Shaping a nanobody against the YvlB N-terminal domain-containing protein

The starting design is a nanobody of 123 residues, and the prediction finds no reliable way to seat it on its target, the YvlB N-terminal domain-containing protein from Thermotoga sp. All structures here are computed, and each effect comes from comparing predicted interfaces rather than from measurement.

Target sequence: MKNEEIMKILKMIEDHKISAQEGMELIDSLEMQKEKKENVKKVLKIMVFDKQKSQRAADITIPFKLATLAFKFIPQDALKEMDKEGMSREDLLEMLKSTEIPDLLKVDTDQYHVEISIERV

Starting nanobody: QVQLVESGGGLVQAGGSLRLSCAASGRTFSAYTMAWFRQAPGKEREFVAAVNWLRKTNYADSVKGRFTISRDNAKNTVFLQMNSLKPEDTAVYYCAATTYVRLRPRPEDIDYWGQGTQVTVSS

A model of the two together, with the target as the first chain:
């Protein structure tokens, strides 16, 4: 659960996918969720399924206020394929600024299936 | 849950115009990709136009330049302005909503369908 998410963040730092500072911000955000029950009602979940390998390439839950960091967990190939479908990284960021977002957003590409959802805890 | 209700269909002469409306009810209209599909007798339902939450649009080649899709998020309404209508445009037109990002959604990608409104274009 939370220990698994911390390990995923640490592995991403080890793999140079995010900086140590970015990883620390994510870890701090997870701890703040425990302490602020009403302020942590919304989380962003990202699931990336690699169709060719038949496995999850990413499965991340973060506080919604840190949602812009979440897109670093999406494989670069998936982002390129999403862009071809008319959904760029900038479009995703614009979506997160919107006050009206669906509970579930799906992107299906040749190699990846991506689900981005907002869960209210 | 989203409920979709179309209106504005009817009989029109070739070369004429119609404006279809789709009223959406439910919580998160503004975040869906909204689309229009149509189905002529004996044919499969086909894509007509889509508009996403950033107001990016896509159109079937057969309607480009003649049809305009738009959305009014304050009124939870999607419009299809159809100009220069041809008898080939005769069909039942369906409003559709999907959480898929694609600007050319397939019928199987649609989460919610309206009941349809008949458009008949006479020669």
């Amino acid at each position: 659960m939370k220990n698994e998410e911390i390990m995923k963040i640490l592995k991403m730092i080890e793999d140079h996918k995010i900086s140590a500072q970015e990883g620390m911000e994510l870890i701090d955000s997870l701890e703040m969720q425990k302490e602020k029950k009403e302020n942590v009602k919304k989380v962003l979940k990202i699931m990336v399924f690699d169709k060719q390998k038949s496995q999850r390439a990413a499965d991340i839950t973060i506080p919604f206020k840190l949602a812009t960091l979440a897109f670093k967990f999406i494989p670069q190939d998936a982002l390129k394929e999403m862009d071809k479908e008319g959904m760029s990284r900038e479009d995703l960021l614009e979506m997160l600024k919107s006050t009206e977002i669906p509970d579930l957003l799906k992107v299906d590409t040749d190699q990846y299936h991506v689900e981005i959802s907002i869960e209210r805890v | 849950q989203v409920q979709l209700v179309e209106s504005g269909g009817g009989l029109v002469q070739a070369g004429g115009s119609l404006r279809l409306s789709c009223a959406a009810s439910g919580r998160t209209f503004s975040a869906y990709t909204m689309a229009w599909f149509r189905q002529a007798p004996g044919k499969e339902r086909e894509f007509v136009a889509a508009v996403n939450w950033l107001r990016k649009t896509n159109y079937a080649d057969s309607v480009k330049g003649r049809f305009t899709i738009s959305r009014d998020n304050a009124k939870n309404t999607v419009f299809l302005q159809m100009n220069s209508l041809k008898p080939e445009d005769t069909a039942v037109y369906y409003c559709a909503a999907t959480t898929y990002v694609r600007l050319r959604p397939r019928p199987e990608d649609i989460d919610y369908w309206g009941q349809g409104t008949q458009v008949t274009v006479s020669s």

Residues are numbered sequentially along each chain, not by an antibody scheme. Every substitution is in the nanobody, and each candidate is built on and compared with the current lead, initially the starting design.

What does K56Y do, exchanging a flexible, positive side chain in CDR2 for an aromatic ring?

Result: The candidate ranks lower, and the starting design stays. Neither version has a dependable placement on the target, so no contact can explain the difference.

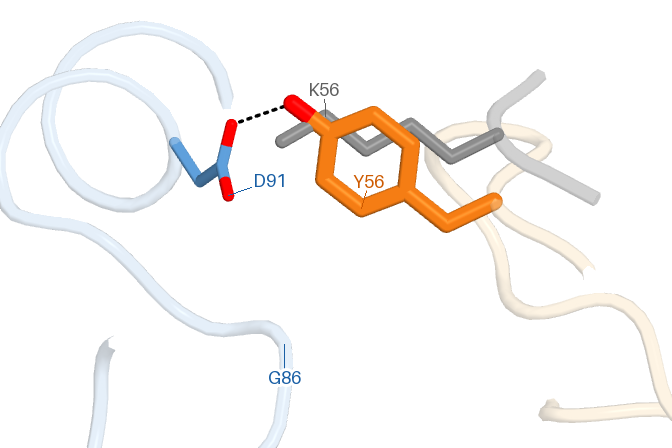
K56Y near target G86 and D91, with the old side chain in gray, the new one in orange and target residues in blue. Here and below, any dashes link polar atoms that lie close in one sampled model; the discussion ignores those that don't recur across predictions.

How about R102K in CDR3, which keeps the positive charge but changes the group carrying it?

Result: The ranking is essentially unchanged, and arginine is retained. With both versions still unsettled on the target, this says little about which residue suits an interface.

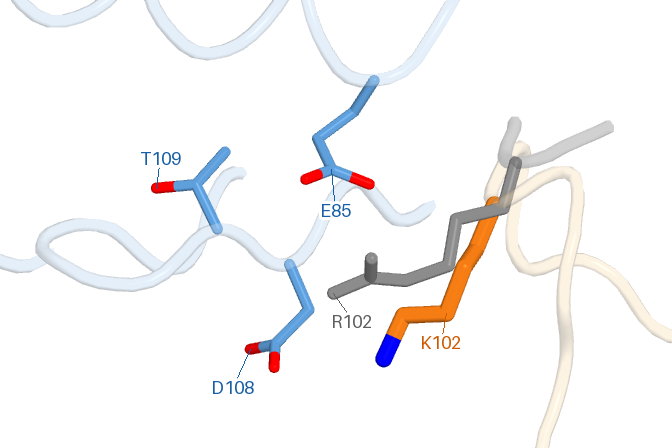
R102K with target E85, D108 and T109.

What follows from L54A, which trims a CDR2 leucine to a methyl group?

Result: This substitution is predicted to stabilize the complex greatly, and the candidate becomes the current lead. The nanobody now has a defined pose, with A54 just grazing target D91. So light a contact is unlikely to supply the gain itself. More plausibly, leucine is too bulky here, and removing it lets the surrounding loops settle against the target.

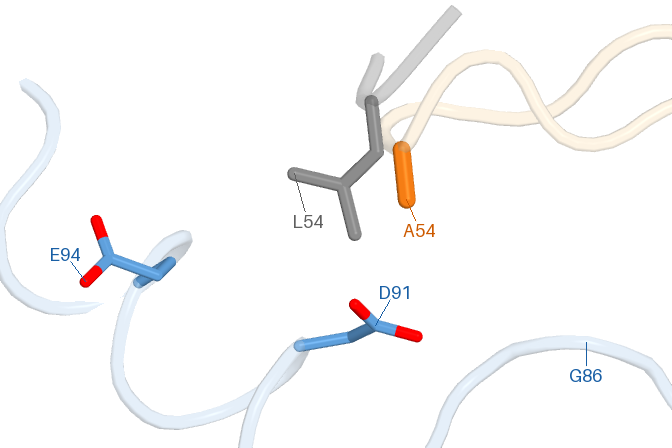
L54A with target G86, D91 and E94.

What happens with V101E, which puts an acid into CDR3?

Result: The calculation strongly disfavors it. In the current lead, V101 nestles among target M82, M87, L105 and V107, while its backbone hydrogen-bonds to that of target K106. With glutamate, the pose becomes uncertain. The likely reason is that burying a charge among hydrophobic side chains strips away its water and offers no polar partner in return.

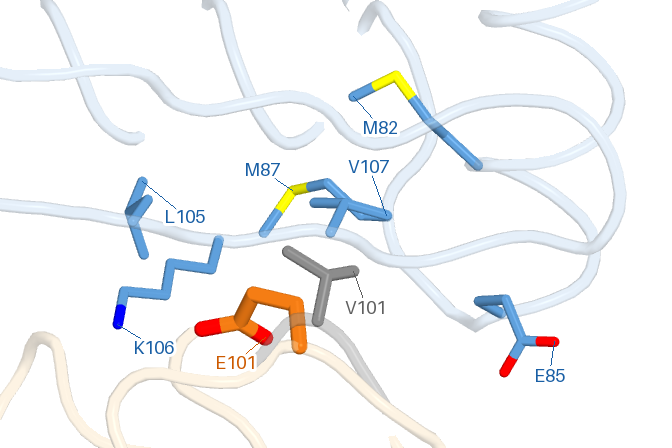
V101E with target M82, M87, L105, K106 and V107.

How do L103R and D111Y fare together, both in CDR3?

Result: The pair comes out far behind in the prediction. In the lead, nanobody L103 rests against target E85 and hydrogen-bonds to it through its backbone, while D111 only brushes target K106. The candidate has no reliable pose, and this comparison alone cannot divide the blame between the two substitutions.

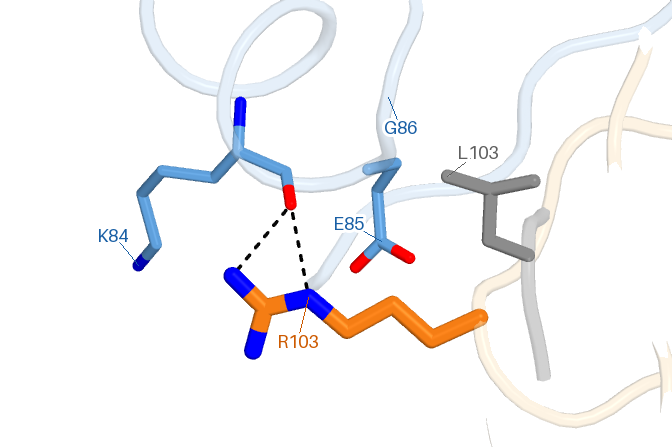
L103R with target K84, E85 and G86.

What is the effect of Y100S, which keeps a hydroxyl in CDR3 but removes the ring?

Result: It is expected to hurt considerably. Nanobody Y100 lies against target K106 and hydrogen-bonds to target D108, whereas the serine version finds no settled position. Serine presumably has neither the surface to cover the lysine nor the length to reach the aspartate.

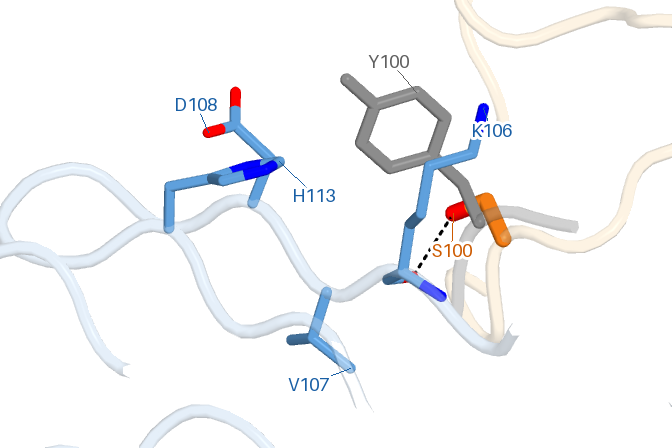
Y100S with target K106, V107, D108 and H113.

And N52D, which turns a CDR2 amide into an acid of almost the same shape?

Result: This candidate ranks far lower. N52 hydrogen-bonds to the backbone of G86, in a target loop, and with aspartate the pose is no longer dependable. Asparagine can donate a hydrogen bond to a backbone carbonyl, while charged aspartate cannot. That difference, perhaps with repulsion from nearby target E85, may account for the loss.

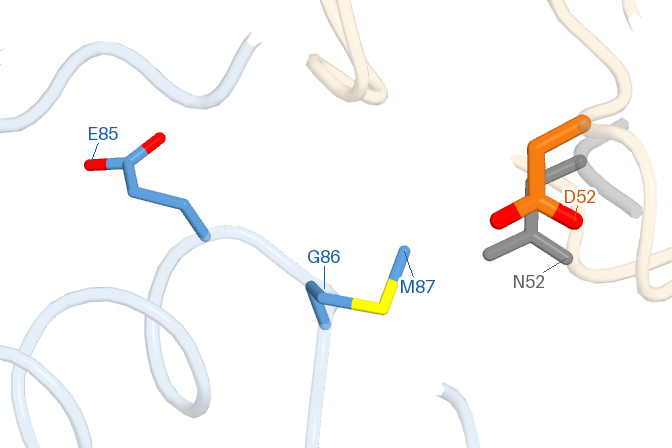
N52D with target E85, G86 and M87.

What does A54D bring to CDR2?

Result: A large destabilization of the complex is predicted. The light touch of A54 on target D91 gives way to an uncertain pose. Aspartate would put one negative charge beside another, and it is also larger than alanine. Taken with the leucine, this suggests that the position has little room and suits a small, neutral residue.

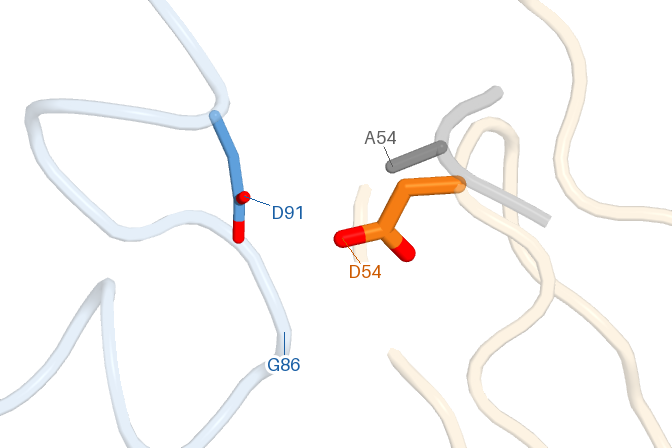
A54D with target G86 and D91.

Turning to CDR1, what comes of S30E?

Result: The calculation disfavors it. S30 touches and hydrogen-bonds to target E100, but the new glutamate only skims target S98, possibly because the two acids repel. Elsewhere, nanobody T99 gains contact with target L104, while N52 loses its bond to target G86 and V101 its contact with target L105. A change in one loop can evidently disturb the other two.

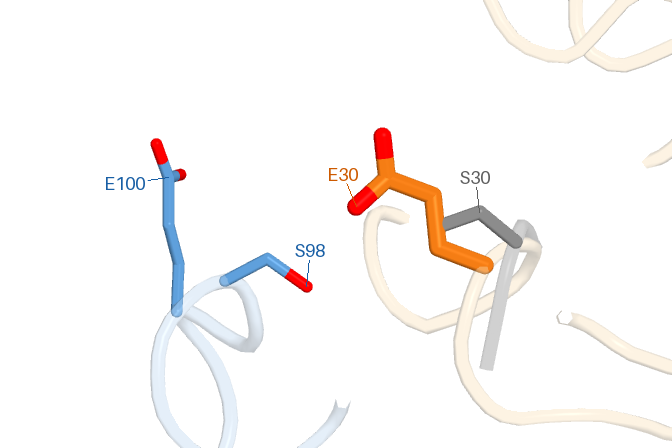
S30E with target S98 and E100.

What does L103R do on its own in CDR3?

Result: It comes out far behind in the prediction. Leucine's packing and backbone hydrogen bond with target E85 again give way to an unreliable pose. This substitution is therefore enough to cause a large loss without D111Y, whose own effect remains unknown. Arginine beside glutamate might suggest a salt bridge, but opposite charges also need suitable geometry, which may be missing here.

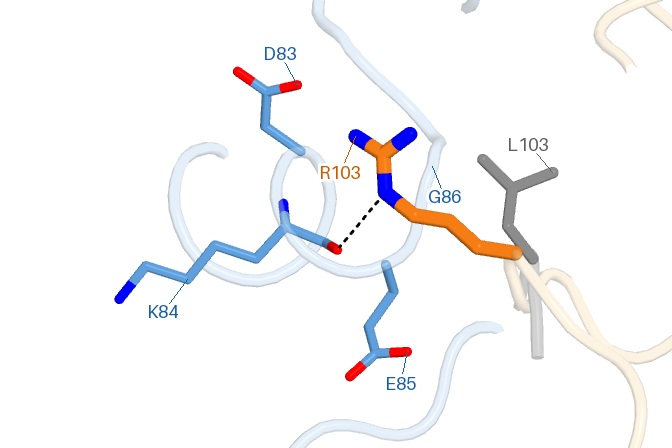
L103R with target D83, K84, E85 and G86.

How does Y100R compare, with a positive charge replacing the CDR3 ring?

Result: The candidate ranks lower. Arginine forms a salt bridge with target D108 in place of tyrosine's hydrogen bond, but gives up the packing against target K106. In CDR1, R27 loses a salt bridge with target D103, and S30 no longer rests on target E100. Arginine costs less than serine does, which suggests that reaching D108 matters and that the ring adds something more.

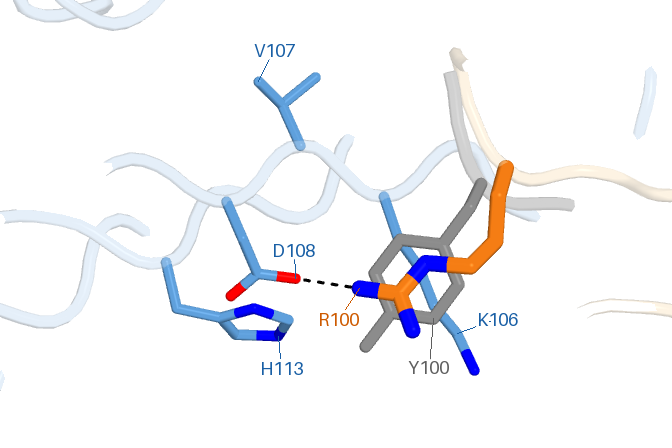
Y100R with target K106, V107, D108 and H113.

What about V101F, a larger hydrophobic residue in CDR3?

Result: This is expected to hurt a great deal. Valine fits among target M82, M87, L105 and V107, but phenylalanine leaves the nanobody without a dependable pose. The ring probably overfills the space and may pull the backbone away from target K106. Alongside V101E, this points to a site that selects for both size and nonpolar character.

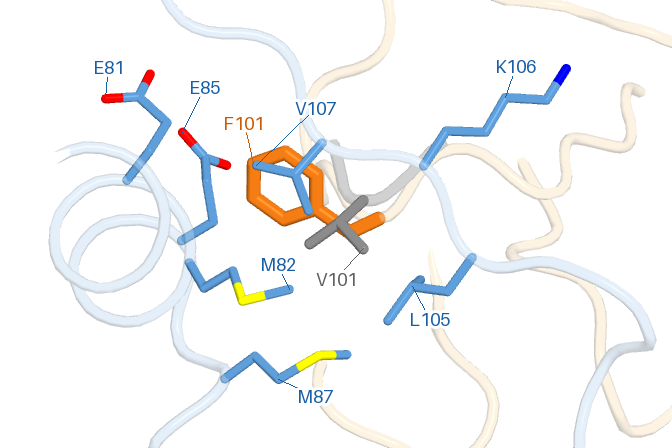
V101F with target M82, M87, L105, K106 and V107.

Where does L103V land, shortening the CDR3 leucine by one carbon?

Result: It falls behind in the prediction, though by less than arginine. Valine keeps both the packing and the backbone hydrogen bond with target E85. Nanobody T99 picks up target L104, while N52 loses its bond to target G86. The local contacts do not explain the decline, although a subtle shift along the target's E85 and G86 could.

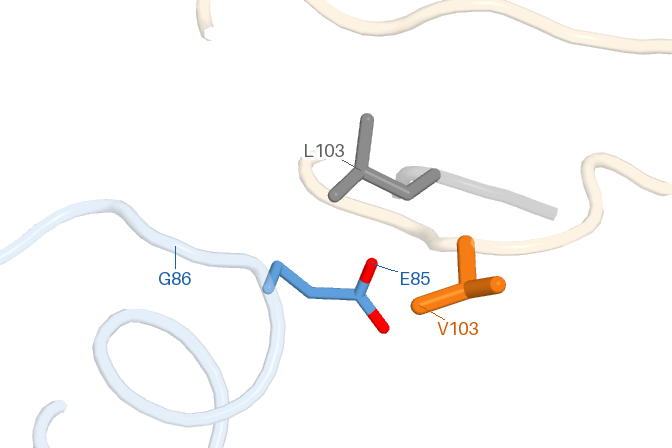
L103V with target E85 and G86.

What happens when F29G removes a CDR1 side chain altogether?

Result: The calculation favors it, and this candidate, carrying L54A and F29G, becomes the current lead. Neither phenylalanine nor glycine makes steady contact with the target. Nanobody T99 gains packing on target L104, and S30 loses its packing on target E100. The benefit seems indirect, perhaps because glycine lets CDR1 take a different shape. The T99 contact is an insufficient explanation, since it also appears with S30E and L103V.

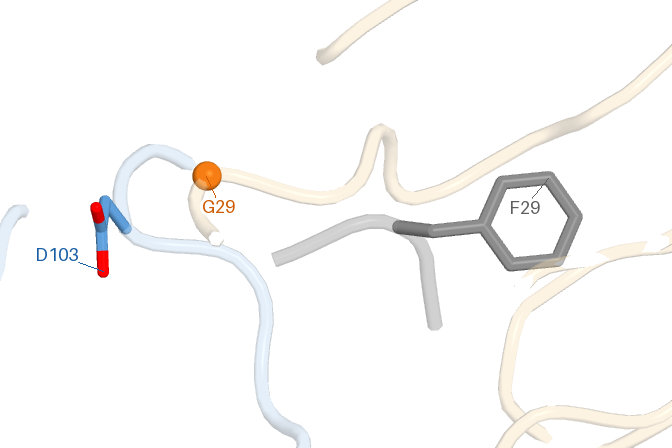
F29G near target D103, with the old nanobody laid onto the new pose.

How does the CDR3 combination of Y100P and R102F fare?

Result: It is predicted to destabilize the complex severely. In the current lead, Y100 packs against target K106 and H113 and hydrogen-bonds to target D108, with which R102 forms a salt bridge. The candidate has no trustworthy pose. Both side chains that engage D108 are gone, and proline also constrains the backbone beside V101, but the individual costs cannot be separated.

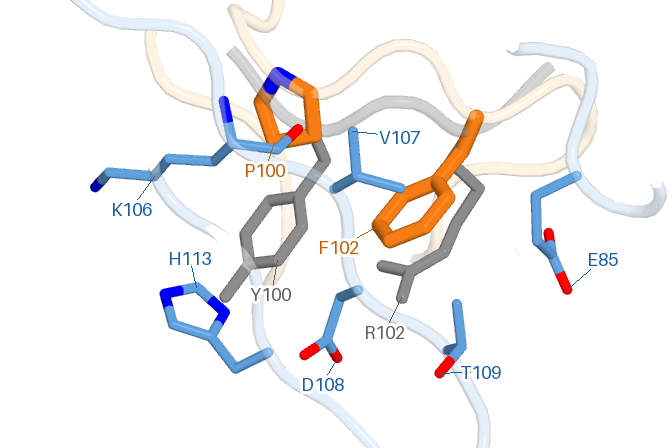
Y100P and R102F with target E85, K106, D108 and H113.

What do Y32N in CDR1 and T99A in CDR3 do together?

Result: The pair ranks higher, and both substitutions join the current lead. N32 keeps tyrosine's contacts with target P102 and L105 but gives up target M87. A99 preserves threonine's packing on target L104 and its backbone hydrogen bond with target K106, and now packs against K106 too. Nanobody Y100 adds packing on target D108, while D111 loses a salt bridge with K106. Smaller side chains may allow a closer fit to this target strand, though neither substitution can be credited alone.

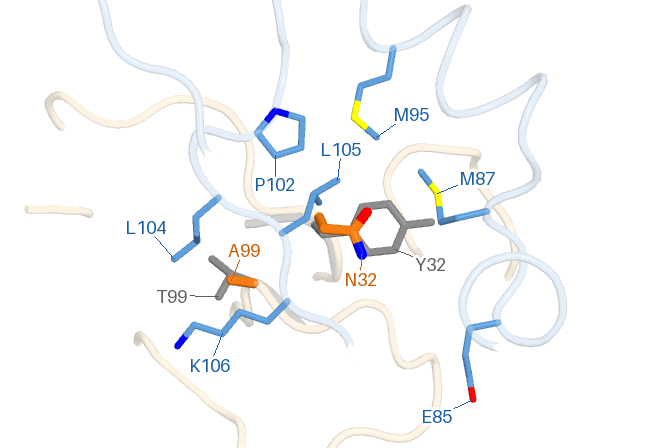
Y32N and T99A with target M87, P102, L104, L105 and K106.

What is the effect of K56L, which puts a hydrophobic residue into CDR2?

Result: The calculation strongly disfavors it, and the lead is unchanged. Leucine touches target G86 as lysine does, yet its neighbors suffer: N52 loses its bond to G86, W53 its packing on target E94, and A54 its packing on target D91. The return of the salt bridge between D111 and target K106 does not compensate. Since tyrosine also ranks lower here, lysine's charge or flexibility may suit this acidic surface.

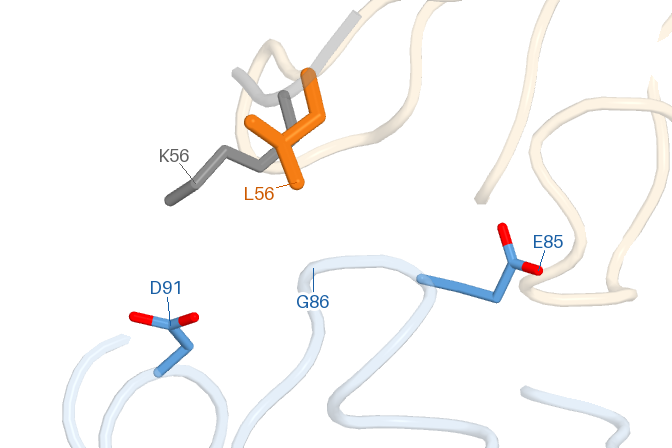
K56L with target E85, G86 and D91.

The best design overall carries F29G, Y32N, L54A and T99A. It ranks far higher than the start and has a confidently predicted interface, although whether it really binds is unknown.

Final nanobody: QVQLVESGGGLVQAGGSLRLSCAASGRTGSANTMAWFRQAPGKEREFVAAVNWARKTNYADSVKGRFTISRDNAKNTVFLQMNSLKPEDTAVYYCAATAYVRLRPRPEDIDYWGQGTQVTVSS

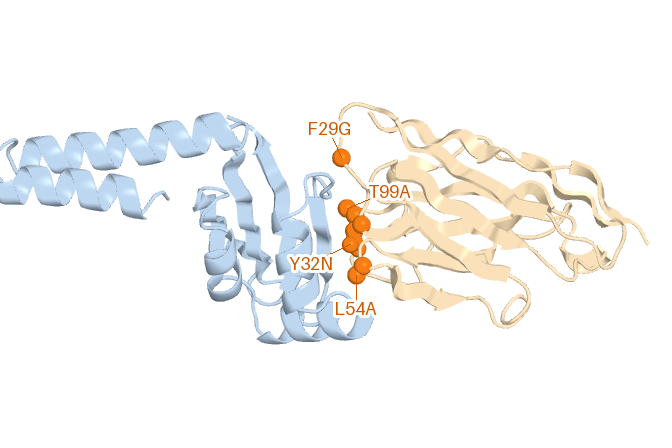
The final complex, with the target in pale blue, the nanobody in pale orange and side chains that differ from the start as orange spheres.

What, then, does this target want from a binder? The predictions favor a CDR3 that lies along the target strand from L104 to D108, with nanobody A99 and V101 hydrogen-bonding backbone to backbone with target K106. Position 101 calls for a compact hydrophobic side chain among target M82, M87, L105 and V107. Tyrosine is preferred at nanobody position 100, covering target K106 and H113 and engaging D108 together with R102. Leucine is preferred at position 103, against target E85.

In CDR2, the favored arrangement has asparagine at 52 bonding to the backbone of target E85 and G86, a small neutral residue at 54 beside target D91, and lysine at 56. W53, never varied, rests on target E94, M95, S98 and P102. In CDR1, G29 ends up making a backbone hydrogen bond to target D103, and N32 lies against target P102 and L105.

The predictions argue against acids at nanobody positions 30, 52, 54 and 101, bulk at 54 or 101, arginine at 103, and giving up the ring at 100 or the lysine at 56. Every substitution carried forward makes a side chain smaller, which suggests that this surface favors a binder that keeps its anchoring residues and clears room around them.